A binder for this site had to cover a largely nonpolar patch with charged edges. The target, a transcription-repair coupling factor sequence from Chitinophagaceae, offered a mostly helical surface on which leucine, isoleucine, methionine and tryptophan lay among lysines and small polar residues. The problem was to shield the greasy side chains from water without stranding polar groups on either protein.

Target sequence: MELKNSFVHHVYFWLKNPESKEDLQKLVEGLQVLSVVKEIKAFHIGKPAPTNREVIDSSYAVSWLNVFETEEDERIYQSHPLHLKFIADYSMLWQKVIVYDSLQF

The starting binder was a nanobody of 118 residues: QVQLQESGGGLVQAGGSLRLSCAASAALDRNFLLGWYRQAPGKERAAAAAANYDGVTVAADSVKGRFTISRDNAKNTVYLQMNSLKPEDTAVYYCAASLFTGTYYLYWGQGTQVTVSS

A model of the two together, with the target as the first chain:
């Protein structure tokens, strides 16, 4: 089944303390709260899968996948008070973030 | 490198007010989130309030209605107006600026003590 009329916003987080189960749990809980933003049509909160090939980067702690209907909906999400609060409350937990934004062909 | 300097802390009676200021050493990219964080004795540092460039603000539930954040983008300065202060508001208050530019950046001030006496 193909995602139609979609803007995909995919974020990978690396924790400052990658051994801390507490910090991991806090970040996941923060994302669960963030996930209620109505512009998000679908989401996935994930951990590295147990796959092993040279092309696979499994060094991240959390994968945050979002599907928006439009680029404008993603802009609304970016400025949403819940997104701002997520950054304010949880950004001290992560060391690095990489973002991949993509449009449907 | 961004340097942040807080001012305005001090000792105040319960029910009183303080205004904290934080000035950045250089013009900040419009994508910076500016905020005030606090750390009470024996507690983790937590966000009190934050504002984006366009003036969208958030505040912790514990300070809603009492604390107001504002930012002056022309002066690269963020303010925290603290009203109806309680002894529980006693903490070191830190100014913070965060930015995503392919690498996440988080800058902290040195902190300013706020003490609320009963």
């Amino acid at each position: 089944m193909e995602l139609k009329n979609s803007f995909v916003h995919h974020v990978y987080f690396w924790l400052k303390n990658p051994e801390s189960k507490e910090d991991l749990q806090k970040l996941v809980e923060g994302l669960q709260v963030l996930s209620v933003v109505k512009e998000i049509k679908a989401f996935h909160i994930g951990k590295p899968a147990p796959t092993n090939r040279e092309v696979i980067d499994s060094s991240y702690a959390v994968s945050w996948l979002n599907v928006f209907e439009t680029e404008e909906d993603e802009r609304i999400y970016q400025s949403h008070p819940l997104h701002l609060k997520f950054i304010a409350d949880y950004s001290m937990l992560w060391q690095k973030v990489i973002v991949y934004d993509s449009l449907q062909f | 490198q961004v340097q942040l300097q807080e001012s305005g802390g001090g000792l105040v009676q319960a029910g009183g007010s303080l205004r904290l200021s934080c000035a950045a050493s250089a013009a900040l990219d419009r994508n910076f989130l500016l905020g005030w964080y606090r750390q009470a004795p024996g507690k983790e540092r937590a966000a009190a309030a934050a504002a984006n460039y366009d003036g969208v603000t958030v505040a912790a539930d514990s300070v809603k209605g009492r604390f107001t954040i504002s930012r002056d983008n022309a002066k690269n300065t963020v303010y925290l107006q603290m009203n109806s202060l309680k002894p529980e508001d006693t903490a070191v208050y830190y100014c913070a600026a965060s930015l995503f530019t392919g690498t996440y950046y988080l800058y902290w001030g040195q902190g300013t003590q706020v003490t609320v006496s009963s």

All structures and effects here were computed, each effect by comparing predicted interfaces, and none was measured. Numbering runs sequentially along each chain rather than following an antibody scheme, and every mutation was in the nanobody.

In the starting model, the binder's L33 in CDR1 and N52, V56 and V58 in CDR2 gathered around the target's L84. From CDR3, F100 and Y104 met the target's W94, and L106 met its M92. The framework also took part: Y37 hydrogen-bonded to the backbone of the target's A88, and E44 formed a salt bridge with its K26. This design was the first running best.

## Mutant 1: positions 58 and 100

As a variant of the running best, the mutant with V to S at position 58 and F to K at position 100 was predicted to be a far weaker binder. In CDR2, V58 had rested against the target's P81, L84 and K85, while F100 in CDR3 had covered its I87 and W94. The mutant could not be placed reliably on the target. Putting a small hydroxyl and a charge in place of two nonpolar side chains plausibly weakened both patches, though their shares could not be separated.

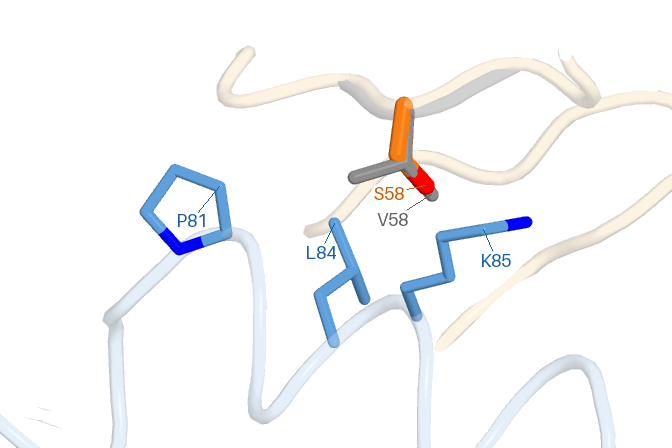
V to S at position 58, laid onto the earlier pose beside the target's P81, L84 and K85, with the old side chain gray, the new one orange and target residues blue. Dashes in these pictures mark polar contacts in a single prediction; a bond that most other predictions lack is treated as absent in the text.

## Mutant 2: position 57

Versus the running best, the variant with T to I at position 57 was probably much the weaker binder. This CDR2 threonine had made no consistent contact with the target, and the mutant had no trustworthy pose, so contacts did not explain the result. An indirect effect on the binder's neighbouring V56 and V58 was one possibility.

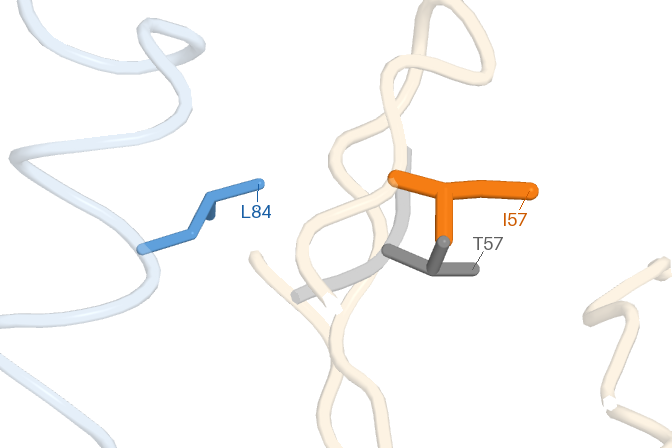
T to I at position 57, with the target's L84.

## Mutant 3: position 98

Per the model, S to D at position 98 probably impaired recognition of the target. The serine, in CDR3, had only grazed the target's I87, and the mutant's placement was uncertain. Aspartate is costly to strip of water, and an isoleucine offers it no charge or hydrogen bond in return, which may explain the loss.

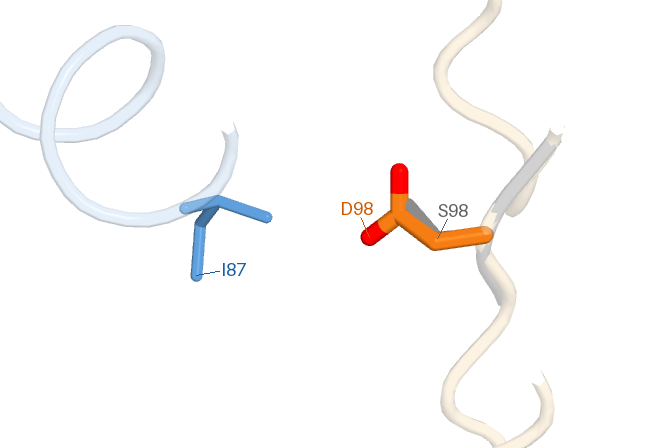
S to D at position 98, laid onto the earlier pose near the target's I87.

## Mutant 4: position 56

Assessing V to T at position 56 suggested poorer binding to the target. V56 in CDR2 had leaned on the target's L84, whereas the mutant yielded no dependable pose. Threonine keeps valine's branched shape but swaps a methyl for a hydroxyl, which may have suited the leucine less well in this design.

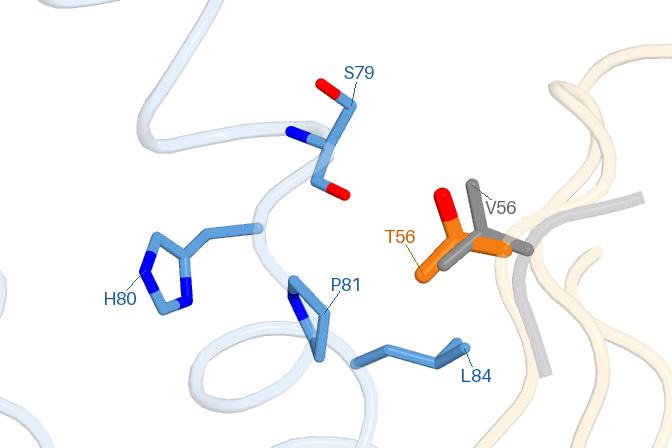
V to T at position 56, laid onto the earlier pose with the target's S79, H80, P81 and L84.

## Mutant 5: position 104

As a variant of the running best, Y to F at position 104 gave a stronger predicted binder. The CDR3 tyrosine had hydrogen-bonded to the target's S91 and lain against S91 and W94. Phenylalanine gave up the bond, kept both packing partners and added the target's I87. The ring therefore seemed to matter more than the hydroxyl, whose bond may not have repaid the cost of leaving water.

Elsewhere, the binder's V56 gained the target's P81, and its F100 now lay on the target's V97 and V99. This mutant became the running best.

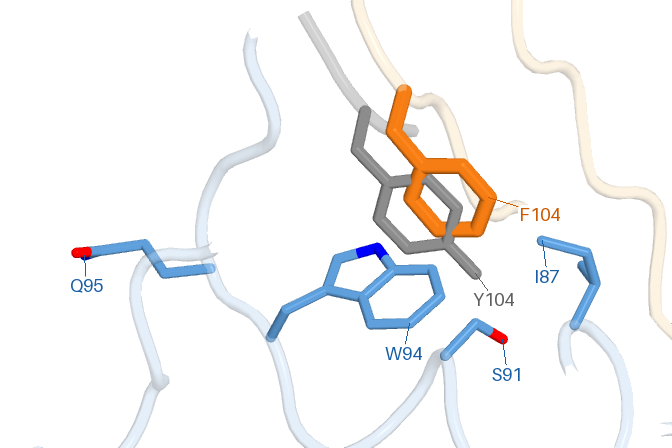
Y to F at position 104, among the target's I87, S91, W94 and Q95.

## Mutant 6: positions 59 and 100

Versus the running best, the variant with A to T at position 59 and F to A at position 100 was probably a far weaker binder. A59 in CDR2 had brushed the target's K85, and threonine held no lasting contact. At position 100, alanine met the target's I87 but not the V97 and V99 that the ring had covered. The binder's V56 also left the target's P81. A methyl group cannot replace a ring's surface, a plausible cause of the loss, although neither mutation was tested alone.

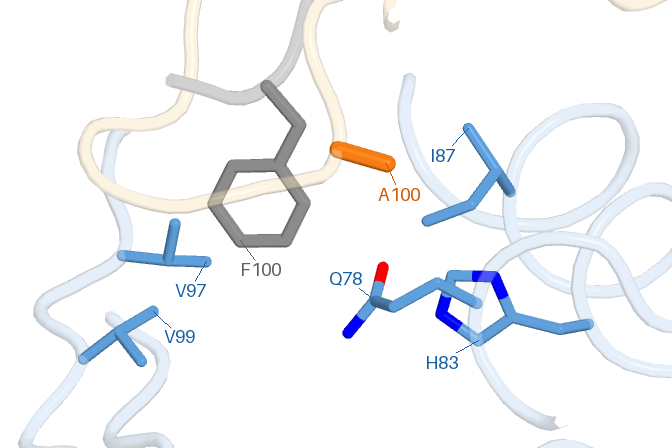
F to A at position 100, with the target's I87, V97 and V99.

## Mutant 7: position 56

Per the model, V to T at position 56, now made alongside F104, probably impaired recognition severely. Threonine sat against the target's P81 and L84 just as valine had, so the contacts did not account for so large a drop. A hydroxyl held against two nonpolar residues may have carried a cost.

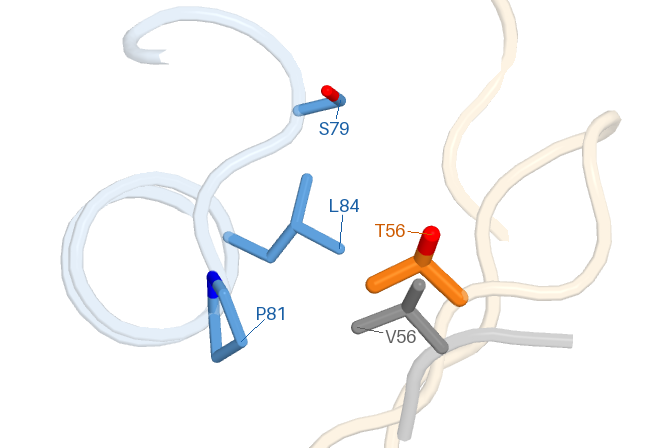
V to T at position 56, beside the target's S79, P81 and L84.

## Mutant 8: positions 33 and 52

Assessing L to Y at position 33 together with N to Y at position 52 suggested much poorer binding. L33 in CDR1 had fitted against the target's L84 and I87, and N52 in CDR2 against L84. No convincing pose emerged for the mutant. Two large rings aimed at the same stretch of helix may have crowded it, but either one could have been responsible.

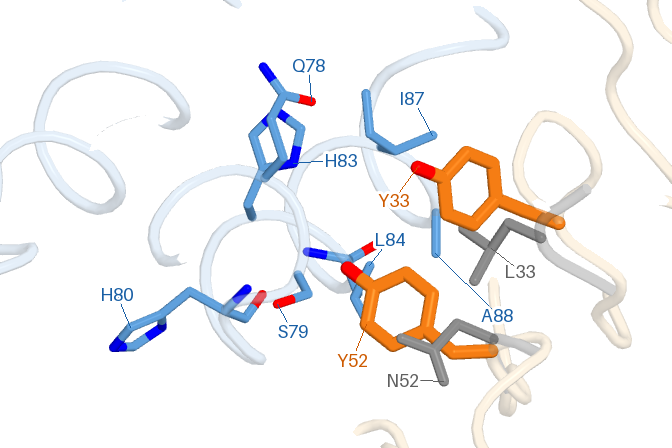
L to Y at position 33 and N to Y at position 52, laid onto the earlier pose near the target's H83, L84 and I87.

## Mutant 9: positions 56 and 59

As a variant of the running best, the mutant with V to H at position 56 and A to D at position 59 was predicted to bind far more weakly. Where valine had packed against the target's P81 and L84, histidine only skimmed S79 and L84. Aspartate, like alanine before it, scarcely reached the target's K85 and formed no salt bridge. The binder's L33 also lost the target's L84, so the pair appeared to loosen the packing around that leucine.

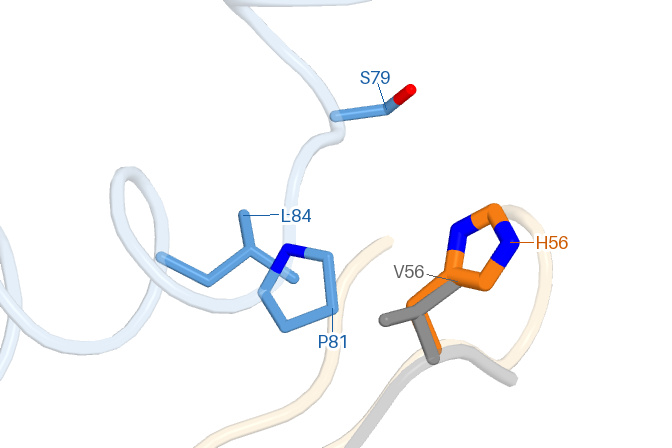
V to H at position 56, with the target's S79, P81 and L84.

## Mutant 10: positions 56 and 98

Versus the running best, the variant with V to T at position 56 and S to I at position 98 was probably a far stronger binder. Threonine kept the target's P81 but let go of L84, which the binder's A50 picked up. Isoleucine packed against the target's I87, which serine had hardly reached. The binder's F100 moved from the target's V97 and V99 back to I87 and W94.

Since threonine alone had twice been unfavorable, a better nonpolar match to I87 was a tempting explanation, and it fitted the poor showing of aspartate at position 98. Isoleucine was never tested alone, however, so the gain belonged to the pair. Both mutations were carried into the new running best.

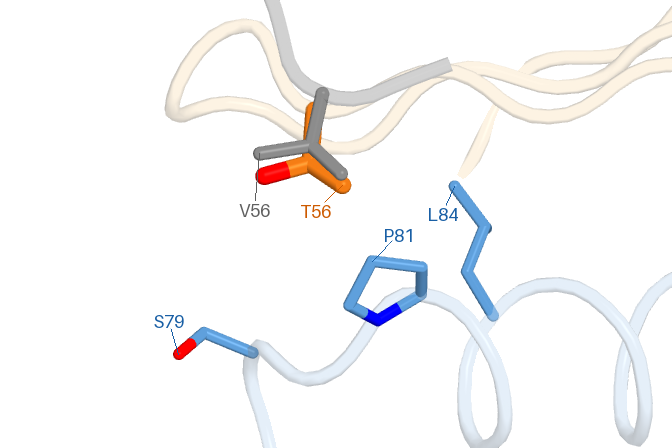
V to T at position 56, near the target's S79, P81 and L84.

## Mutant 11: positions 30 and 100

Per the model, R to E at position 30 with F to L at position 100 probably impaired recognition. Neither residue at position 30, in CDR1, engaged the target steadily. Leucine kept the target's I87 but lost W94, suggesting that a smaller nonpolar side chain could not span both, though the charge reversal may also have contributed. The binder's R45 lost the target's M92, and its T103 lost a hydrogen bond to the target's V97 backbone.

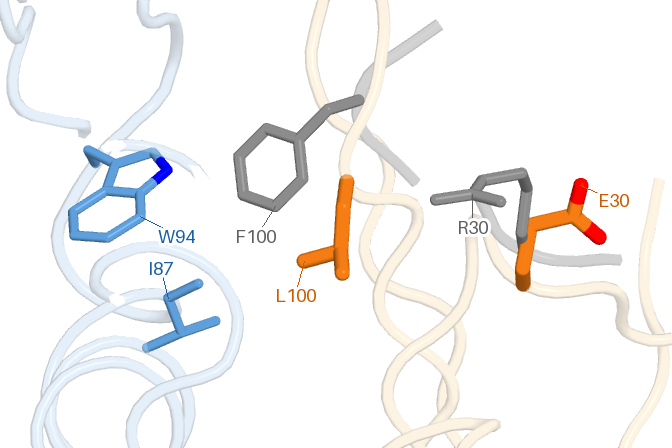
F to L at position 100 and R to E at position 30, with the target's I87 and W94.

## Mutant 12: positions 52 and 103

Assessing N to D at position 52 with T to E at position 103 suggested essentially unchanged binding. N52 by now only fringed the target's Q78, S79 and L84, and aspartate stayed lightly in touch with the last two. In CDR3, glutamate gave up threonine's bond to the target's V97 backbone and found no stable partner, while the binder's R45 and W108 left the target's M92. These contacts seemed dispensable here, but the mutations brought no gain and were not kept.

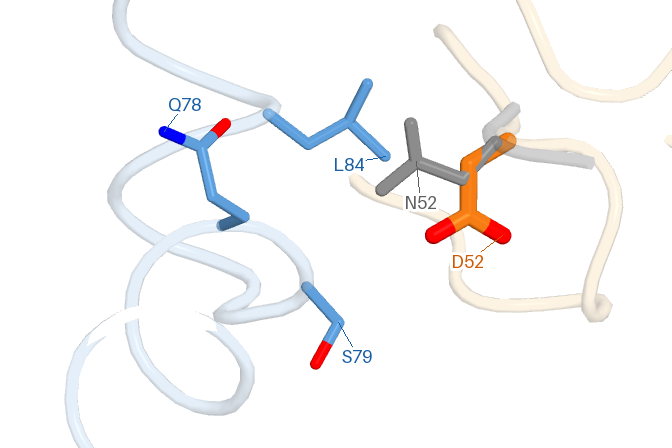
N to D at position 52, by the target's Q78, S79 and L84.

## Mutant 13: position 52

As a variant of the running best, N to D at position 52 alone gave a binder predicted to be about equally effective. Aspartate again made only glancing contact with the target's S79 and L84. At the rim of the site, a charge of asparagine's size could presumably stay hydrated. The result also implied that the mutation at position 103 had cost little in the previous mutant. The running best stood.

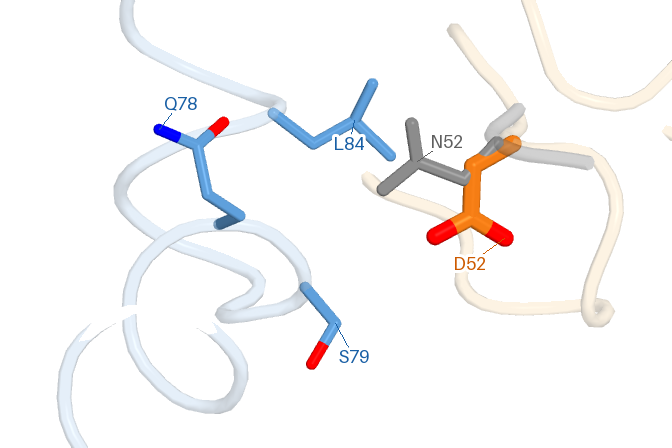
N to D at position 52 on its own, with the target's Q78, S79 and L84.

## Mutant 14: positions 56 and 104

Versus the running best, the variant with T to S at position 56 and F to K at position 104 was probably much the weaker binder. Serine lost the target's P81 and lay only loosely by S79 and L84. F104 had covered the target's S91, W94 and V97, but lysine settled on nothing. The binder's L33 and A50 both lost the target's L84, and T103 lost its backbone bond. Removing nonpolar surface from both ends of the site may have unseated the interface.

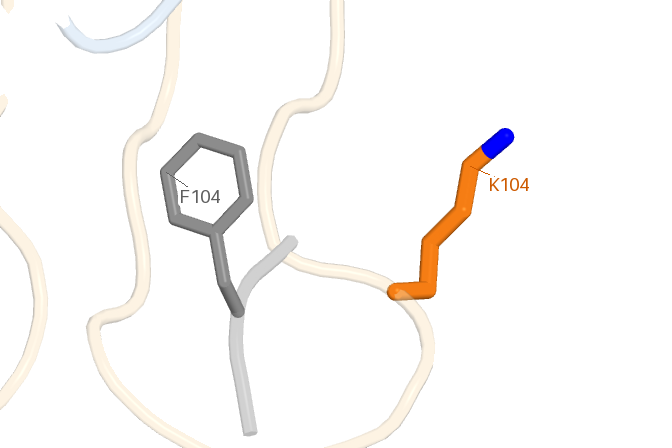
F to K at position 104, with the old binder laid onto the new pose and no target residue near enough to draw.

## Mutant 15: positions 33 and 106

Per the model, L to Y at position 33 with L to D at position 106 probably impaired recognition. Tyrosine retained leucine's contacts with the target's L84 and I87. In CDR3, aspartate abandoned the target's M92 and formed a salt bridge with its K16. Meanwhile the binder's R45 lost M92, its I98 lost I87, and T103 lost its backbone bond. The new ion pair apparently did not make up for the lost packing, though either mutation could have driven the loss.

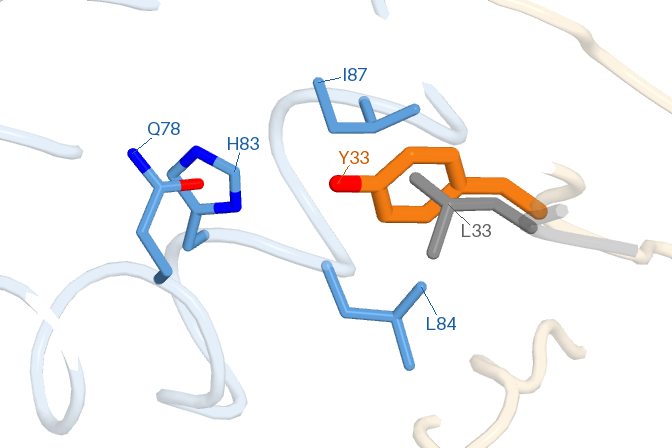
L to Y at position 33, with the target's Q78, H83, L84 and I87.

## Mutant 16: positions 103 and 104

Assessing T to R at position 103 with F to Y at position 104 suggested far poorer binding. Arginine lost the bond to the target's V97 backbone and made no regular contact. Tyrosine hydrogen-bonded to the target's S91, including its backbone, and kept W94, but no longer reached V97. The binder's F100 lost the target's W94, and R45 and W108 lost its M92. Trading packing for hydrogen bonds again looked unfavorable, in agreement with mutant 5, although arginine's share was unknown.

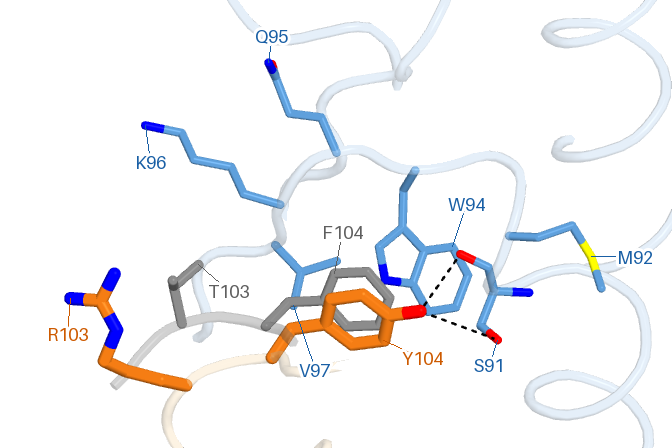
T to R at position 103 and F to Y at position 104, with the target's S91, M92, W94 and V97.

## What the predictions favored

The overall best was mutant 10, which differed from the start by V to T at position 56, S to I at position 98 and Y to F at position 104. It had a confidently modelled interface and was predicted to bind far better than the starting design.

Final sequence: QVQLQESGGGLVQAGGSLRLSCAASAALDRNFLLGWYRQAPGKERAAAAAANYDGTTVAADSVKGRFTISRDNAKNTVYLQMNSLKPEDTAVYYCAAILFTGTFYLYWGQGTQVTVSS

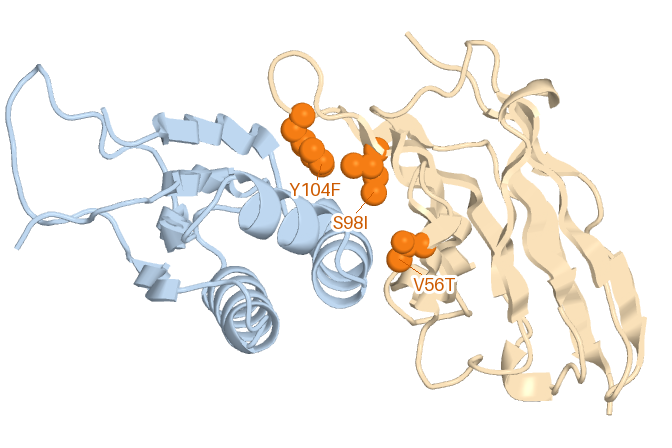
The final complex, with the target pale blue, the binder pale orange and the side chains that differ from the start as orange spheres.

The predictions favored continuous nonpolar cover. The binder's L33, A50 and V58 enclosed the target's L84, while L33, I98 and F100 met its I87. The rings of F100 and F104 shared the target's W94, and the binder's Y37, R45, L106 and W108 surrounded its M92. The polar links from Y37 to the target's A88 backbone and from E44 to its K26 persisted but were never tested.

The clearest single preference was phenylalanine over tyrosine at binder position 104. Threonine at 56 was favored only in company with isoleucine at 98. Position 52 accepted aspartate, and 103 accepted glutamate alongside it. The predictions argued against aspartate at 98 and isoleucine at 57. Less directly, because the evidence came from paired mutations, they argued against shrinking F100, tyrosine at 33, serine at 58, and charges at 100, 104 or 106. On this surface, they favored keeping well-fitted nonpolar side chains over exchanging them for a hydrogen bond or salt bridge.